Engineer: The target is a HicB family protein from Legionellales, possibly a single domain of it: MLQYKGYIGHAVFDDLNELFFGEIINTQTVITFQATMSHQLKNAFMEAIDNYLKSCEKQLKEPELPLSGQLALTVSPELHRDVFMAAKNSGVSLNVWICSALRHAVCRH

The starting design is a 115-residue nanobody: QLQLVESGGGLVQAGGSMRLSCAASRNVIRFPVGWHRQAPGKQRELVAKIFGEIIDYADSVKGRFTISRDNTKNTVYLQMNSLKVEDTAVYYCAAFSVREAETYWGQGTQVTVSS

Predicted complex (target, then binder):
Amino acid sequence: MLQYKGYIGHAVFDDLNELFFGEIINTQTVITFQATMSHQLKNAFMEAIDNYLKSCEKQLKEPELPLSGQLALTVSPELHRDVFMAAKNSGVSLNVWICSALRHAVCRH
Amino acid sequence: QLQLVESGGGLVQAGGSMRLSCAASRNVIRFPVGWHRQAPGKQRELVAKIFGEIIDYADSVKGRFTISRDNTKNTVYLQMNSLKVEDTAVYYCAAFSVREAETYWGQGTQVTVSS
């Protein structure tokens, strides 16, 4: 996965076209990039994002922010209950408990 | 799954124009979509490709062919002008799924350019 200014990129090689095709995966706005070689992917990705941002500025348009801080999750009823009870026993809101757990999971890497 | 249906082929005199359409079963803005052609006894070759805002053409068709996309109709077009006998081929629409790493093909449409 490629990362730049909060945008996340994914790319796949297409044997037919002999090119890497990539897109930003964390926006509704379609932002694409391509490269002939794998070592060019990061630069193509960054350029696509910078060009998107420059285009928004020229059009006096607010760019789509790639990460809002809002998540939509669906969990099993059992997990929901377990998390609810864990938050209650810790004396914090469900949101605070989940954010702490997610922070821990991210930091363990 | 993605289904592609080409239309617009037929017989045309050299120097003429023709427009091919590739109707997709769903929105293809996130797909690289290309027109390929295969003449009798030749290998299939890419003619034109559109991916987001990126457009590429084979050298043999630059300035004569224009690829475009209408997202409201889920359709990709190939406008072919100044047609030559050498443009005679079966033209295929292909879409590559970046998410699935898989290529979807239409059935092809024959273009015949007479002298």

How does it sit on the target?

Analyst: Every structure and outcome here is a computed prediction, untested by experiment. Numbering runs sequentially along each chain, without an antibody scheme.

The nanobody covers target strands and neighboring loops. Binder residues P32, K49, F51, F96 and V98 surround target F21, while binder R30 and R99 form salt bridges with target E23. CDR2 lies along target T32 to Q34, and framework residues H36 and W105 rest against target L16.

Engineer: Binder F96, in CDR3, touches target V12, D14 and F21. What is the expected binding outcome of F96N?

Analyst: Probably diminished binding, so the starting design remains the parent, the one that replacements are made on. No reliable pose emerges. In this sequence, the small polar amide may be unable to make up for the lost ring.

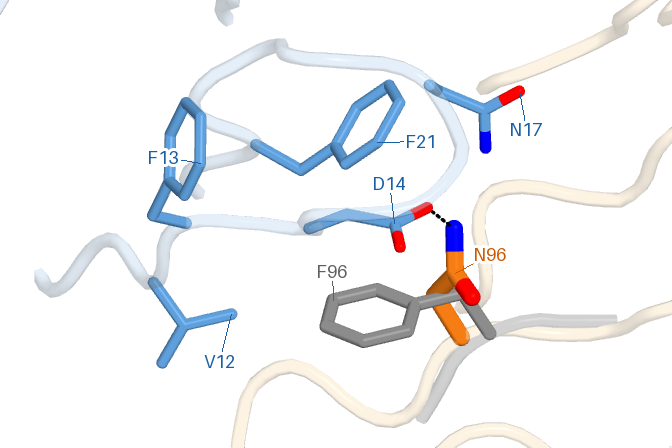
F96N near target V12, D14 and F21, with the old side chain gray, the new one orange and target residues blue. In every panel, a dashed line is a polar contact in that particular model; only those that persist from model to model count as bonds in the text.

Engineer: Binder P32, in CDR1, lies against target F21. What does P32A do to the predicted strength of the complex?

Analyst: It strengthens it, and this design becomes the parent. Alanine still touches target F21, so the contacts don't explain the gain. Removing proline's backbone constraint may let the loop settle better.

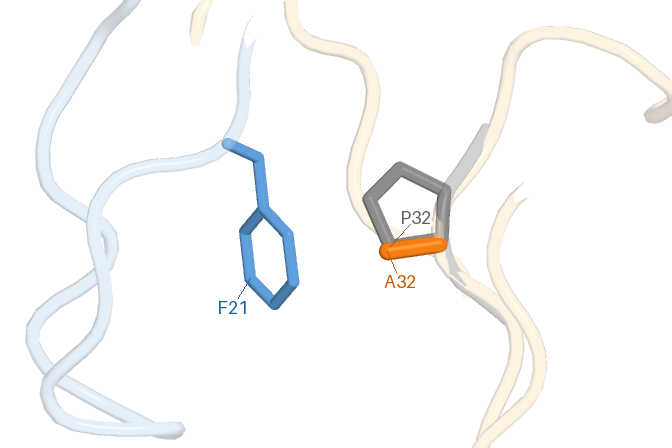
P32A beside target F21.

Engineer: Binder D56, in CDR2, hydrogen-bonds to target Q34. Does the D56Y variant lose affinity?

Analyst: Yes, predicted affinity is lost, so D56 stays. Tyrosine finds no lasting contact, although binder V98 now reaches target H10. The short carboxylate probably meets the glutamine's amide in a way the bulky ring cannot.

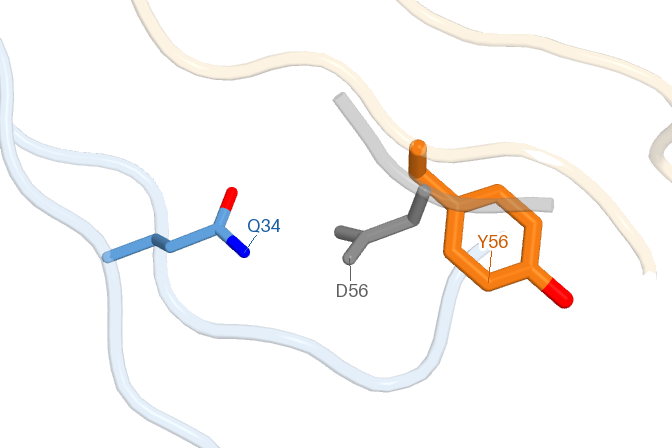
D56Y beside target Q34.

Engineer: The parent's A32 touches target F21. Would A32V be a gain or a loss for binding?

Analyst: Neither one, as predicted, and the parent keeps alanine. Valine also touches target F21. Binder I54 gains contact with target T32, while binder K49 loses its hydrogen bond to target Q34, and these shifts may offset each other.

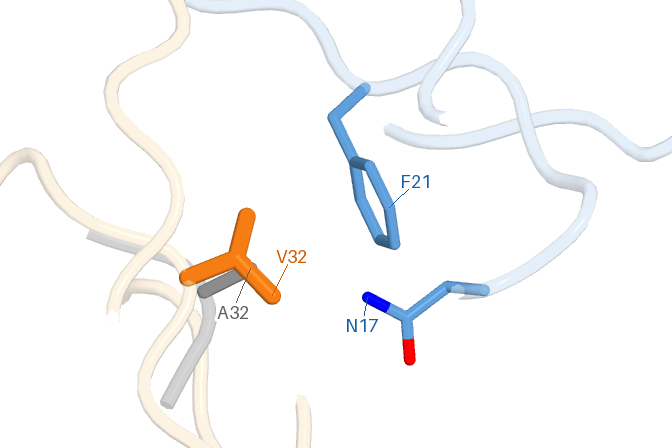
A32V with target N17 and F21.

Engineer: Binder I29, in CDR1, rests on target V30. What outcome is expected from I29S?

Analyst: Probably improved binding, so the parent now carries I29S/P32A. Serine only grazes target V30, which suggests that hydrophobic contact is dispensable. A small polar residue may suit this loop position better, though no new contact accounts for it.

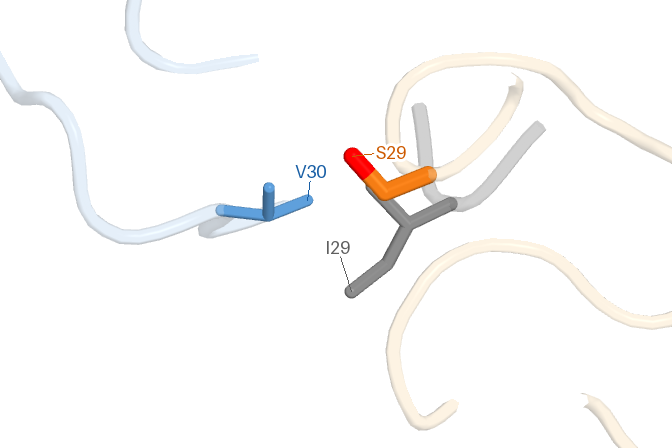
I29S beside target V30.

Engineer: Binder F96 still contacts target V12, D14 and F21. What does F96I do to the strength of the complex?

Analyst: It is predicted to weaken it, and the parent is unchanged. Isoleucine keeps target D14 and F21 but loses V12, while binder V98 picks up target A11 and E23. The branched side chain probably covers less than the ring does, and it cannot hydrogen-bond to the aspartate in return.

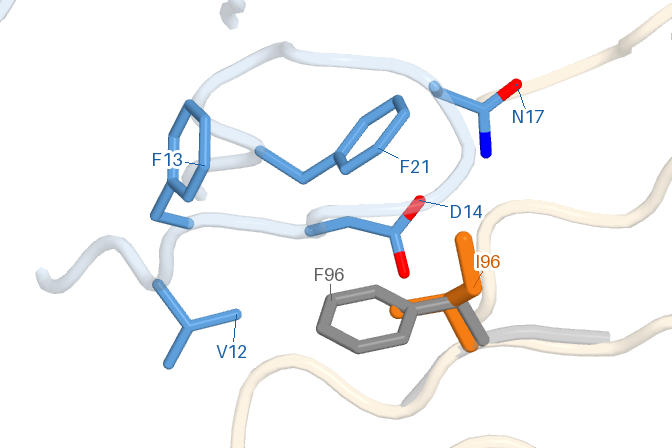
F96I among target V12, D14 and F21.

Engineer: Binder R30, in CDR1, forms a salt bridge with target E23, hydrogen-bonds to the backbone of target I24, T27 and Q28, and leans on target V30. Does R30N lose affinity?

Analyst: Yes, the predicted loss is large, and R30 stays. The design cannot be placed on the target with confidence. Arginine offers reach, charge and several hydrogen-bond donors, and a short, neutral asparagine probably cannot span that network.

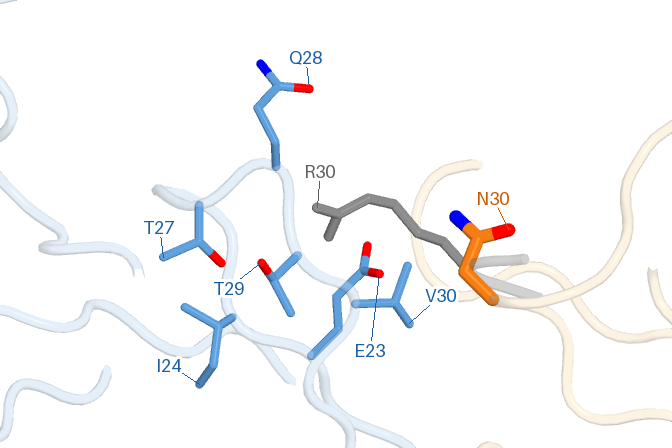
R30N with target E23, I24, T27, Q28 and V30.

Engineer: Binder R99, in CDR3, also pairs with target E23. Would R99Y be a gain or a loss?

Analyst: A predicted loss, so the parent keeps R99. Tyrosine hardly meets target E23. Having no positive charge, it gives up the salt bridge, which is the likely cost.

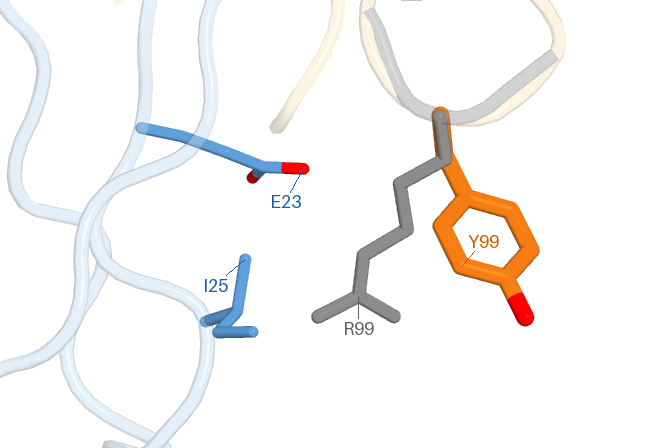
R99Y with target E23 and I25.

Engineer: Binder G52, in CDR2, just brushes target T32. What is the expected binding outcome of G52I?

Analyst: Probably greatly diminished binding, and the replacement is dropped. There is no trustworthy pose to inspect. A branched side chain may crowd the target strand or disfavor a backbone shape that glycine allows.

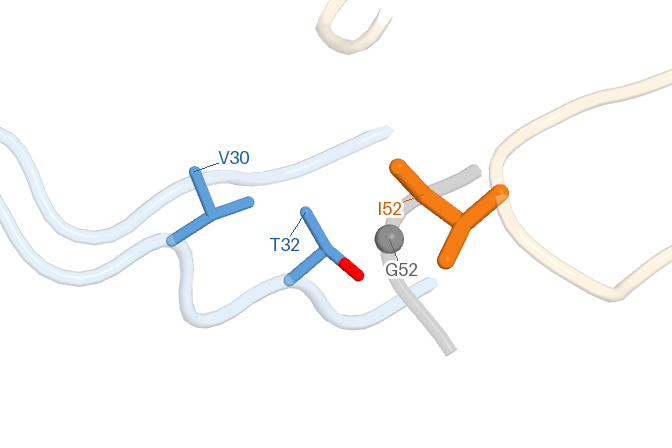
G52I near target V30 and T32.

Engineer: Take the same glycine, with its faint contact to target T32. What does G52Q do to the complex?

Analyst: It weakens it sharply in the prediction, so glycine stays. Again the binding arrangement is uncertain. Glutamine is polar and flexible, which points to size or backbone geometry as the trouble, more than hydrophobicity.

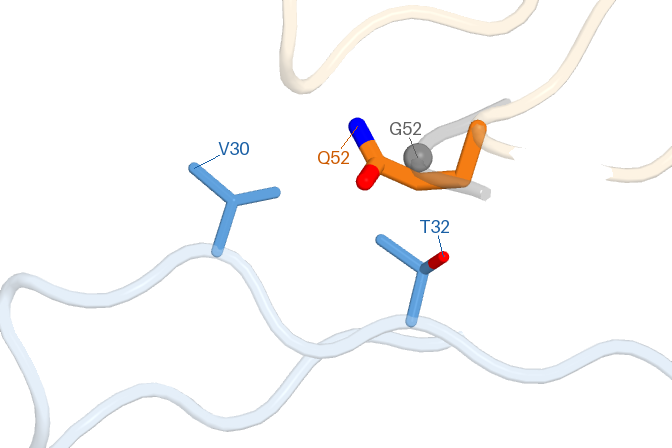
G52Q near target V30 and T32.

Engineer: Binder I54, in CDR2, sits against target F33 and Q34. Does the I54E variant lose affinity?

Analyst: Yes, computed affinity falls, and I54 is retained. Glutamate keeps only target Q34. Two hydrogen bonds also disappear, from the binder's F51 backbone to target T32 and from binder D56 to target Q34. Isoleucine's nonpolar bulk may hold CDR2 where those bonds can form.

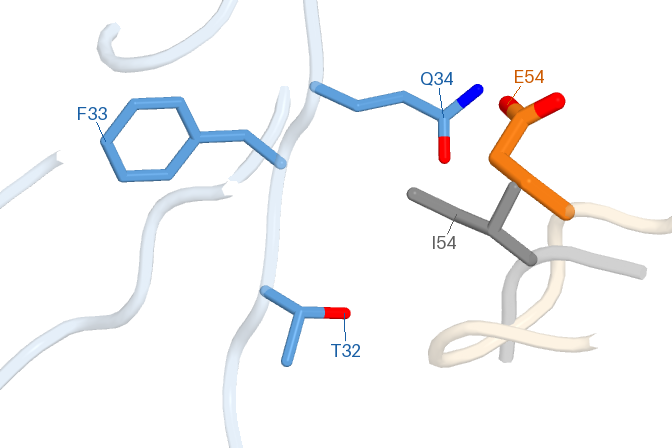
I54E along target T32, F33 and Q34.

Engineer: The parent's S29 makes only glancing contact with target V30. Would S29F be a gain or a loss?

Analyst: A loss is expected, so serine carries forward. Despite its size, phenylalanine also scarcely reaches target V30. Like the original isoleucine, it may leave too much hydrophobic surface exposed for what it contributes.

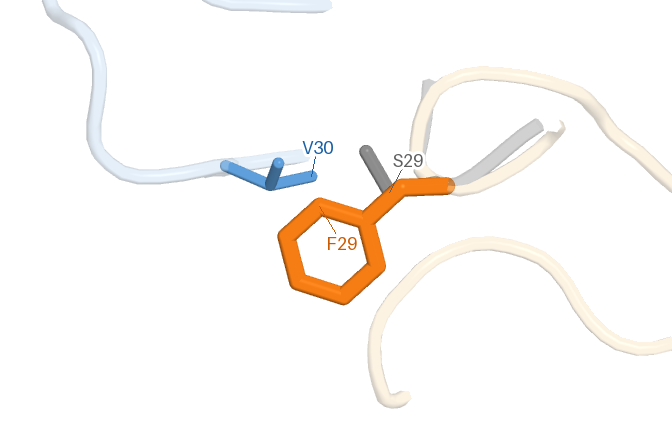
S29F beside target V30.

Engineer: Binder F51, in CDR2, nestles against target F21, G22 and T32, and its backbone hydrogen-bonds to that threonine. What outcome is expected from F51Y?

Analyst: Probably diminished binding, leaving the parent as it is. Tyrosine keeps all those contacts and adds a hydrogen bond to the backbone of target G22, so the contacts don't explain the loss. Stripping water from the hydroxyl may cost more than the new bond returns.

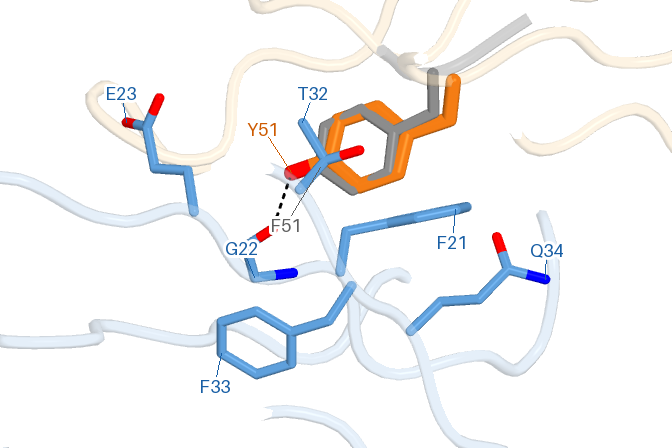
F51Y with target F21, G22 and T32.

Engineer: Back at binder I54, which touches target F33 and Q34, what does I54V do to the strength of the complex?

Analyst: The modelled complex weakens, and isoleucine stays. Valine keeps target Q34 but loses F33. The hydrogen bonds from binder K49 to target Q34 and from the binder's F51 backbone to target T32 go too. Binder R30 gains a bond to the backbone of target T29, and K49 meets target N17, apparently without compensating. Reach seems to matter here even when the side chain stays nonpolar.

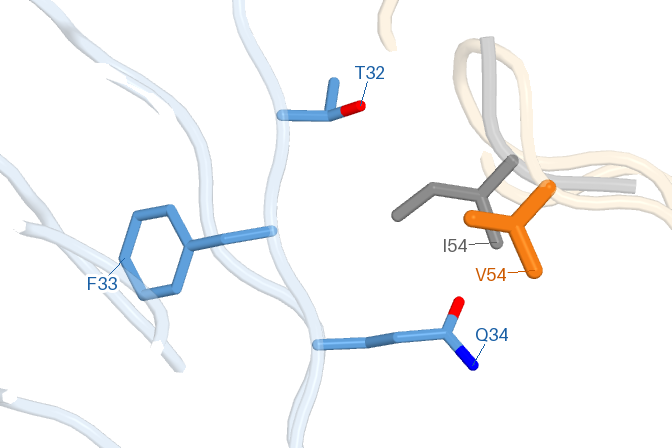
I54V along target T32, F33 and Q34.

Engineer: Does I54N, replacing that same contact with target F33 and Q34, lose affinity?

Analyst: Yes, predicted affinity drops, and the parent stands. Asparagine touches only target Q34, and binder F51 and D56 lose the same hydrogen bonds as with glutamate. Charged, shorter nonpolar and neutral polar replacements all lose target F33, suggesting that this contact steadies CDR2.

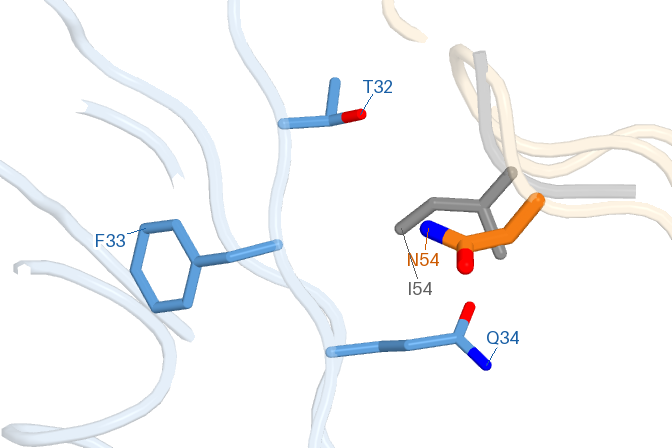
I54N along target T32, F33 and Q34.

Engineer: In the parent, V98 of CDR3 contacts target H10, V12 and F21. Would V98F be a gain or a loss?

Analyst: A large predicted loss, so valine is kept. No dependable pose results. Valine already sits close against the target strands, and there is probably no room for a ring.

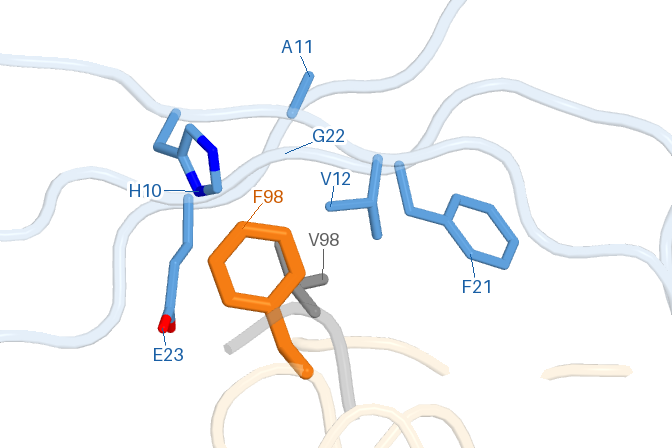
V98F among target H10, V12 and F21.

Engineer: Binder G52 still lightly touches target T32. What is the expected binding outcome of G52Y?

Analyst: Probably much weaker binding, and glycine remains. This design also lacks a convincing placement. Aliphatic, polar and aromatic replacements fare alike, which suggests the position needs glycine's small size or backbone freedom.

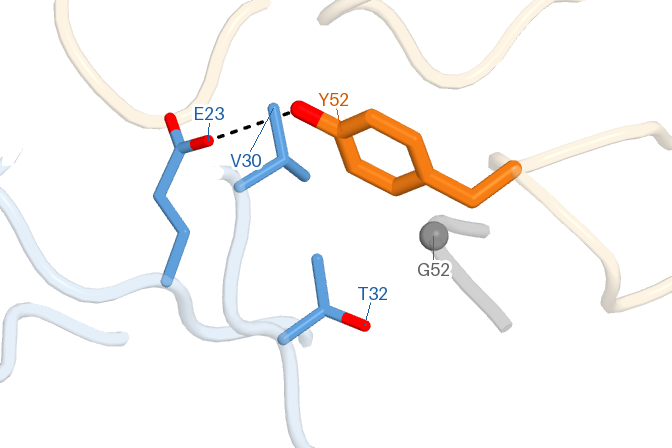
G52Y near target E23, V30 and T32.

Engineer: Binder F96 touches target V12, D14 and F21 in the I29S/P32A parent. What does F96N do to the strength of this complex?

Analyst: It is predicted to strengthen it, and the replacement is kept. Asparagine hydrogen-bonds to target D14 and still touches F21. Binder V98 gains target G22 and E23, while binder K49 trades target F21 for N17.

The amide gives the aspartate a polar partner that neither phenylalanine nor isoleucine supplies. Yet the same replacement lowers predicted binding in the starting design, so its benefit seems to depend on CDR1. Whether I29S, P32A or both make the difference is unresolved.

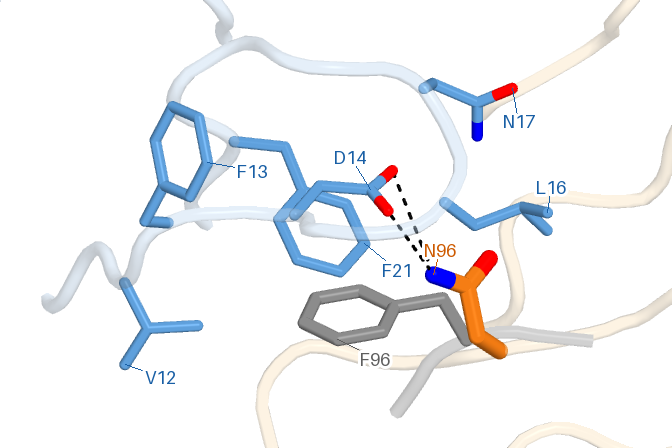
F96N with target V12, D14, N17 and F21.

Engineer: Which design comes out best overall?

Analyst: I29S/P32A/F96N, which is predicted to bind far better than the start and has a confidently modelled interface. Its sequence is: QLQLVESGGGLVQAGGSMRLSCAASRNVSRFAVGWHRQAPGKQRELVAKIFGEIIDYADSVKGRFTISRDNTKNTVYLQMNSLKVEDTAVYYCAANSVREAETYWGQGTQVTVSS

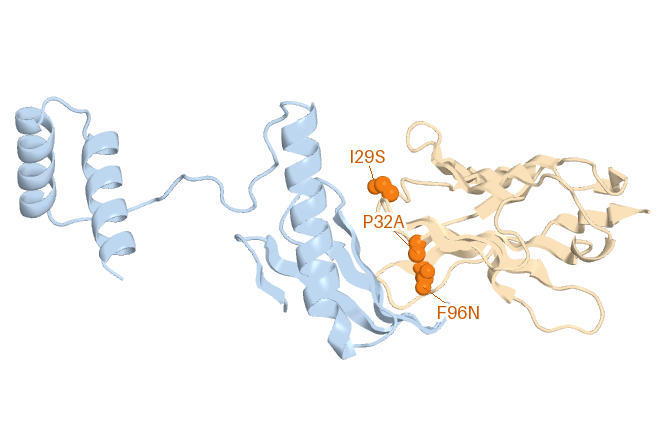
The whole final complex, with the target pale blue, the binder pale orange and the I29S/P32A/F96N side chains as orange spheres.

Engineer: What does this target want from a binder?

Analyst: The predictions favor a close fit around target F21, made by binder F51, a compact V98, and alanine or valine at 32 in preference to proline. They favor arginines at binder 30 and 99 for target E23, especially R30, which also grips the target's backbone. Along target T32 to Q34, they favor glycine at binder 52, the full reach of isoleucine at 54 and a hydrogen-bonding aspartate at 56. Binder H36, K49 and W105 also make contacts, but their alternatives are untested.

Serine is preferred to large hydrophobic residues at binder 29. With S29 and A32 in place, asparagine at 96 is favored as a partner for target D14.

The predictions argue most strongly against added bulk at binder 52 or 98 and against giving up R30. They also disfavor isoleucine at 96 and tyrosine at 51, 56 or 99, even where the tyrosine adds a hydrogen bond.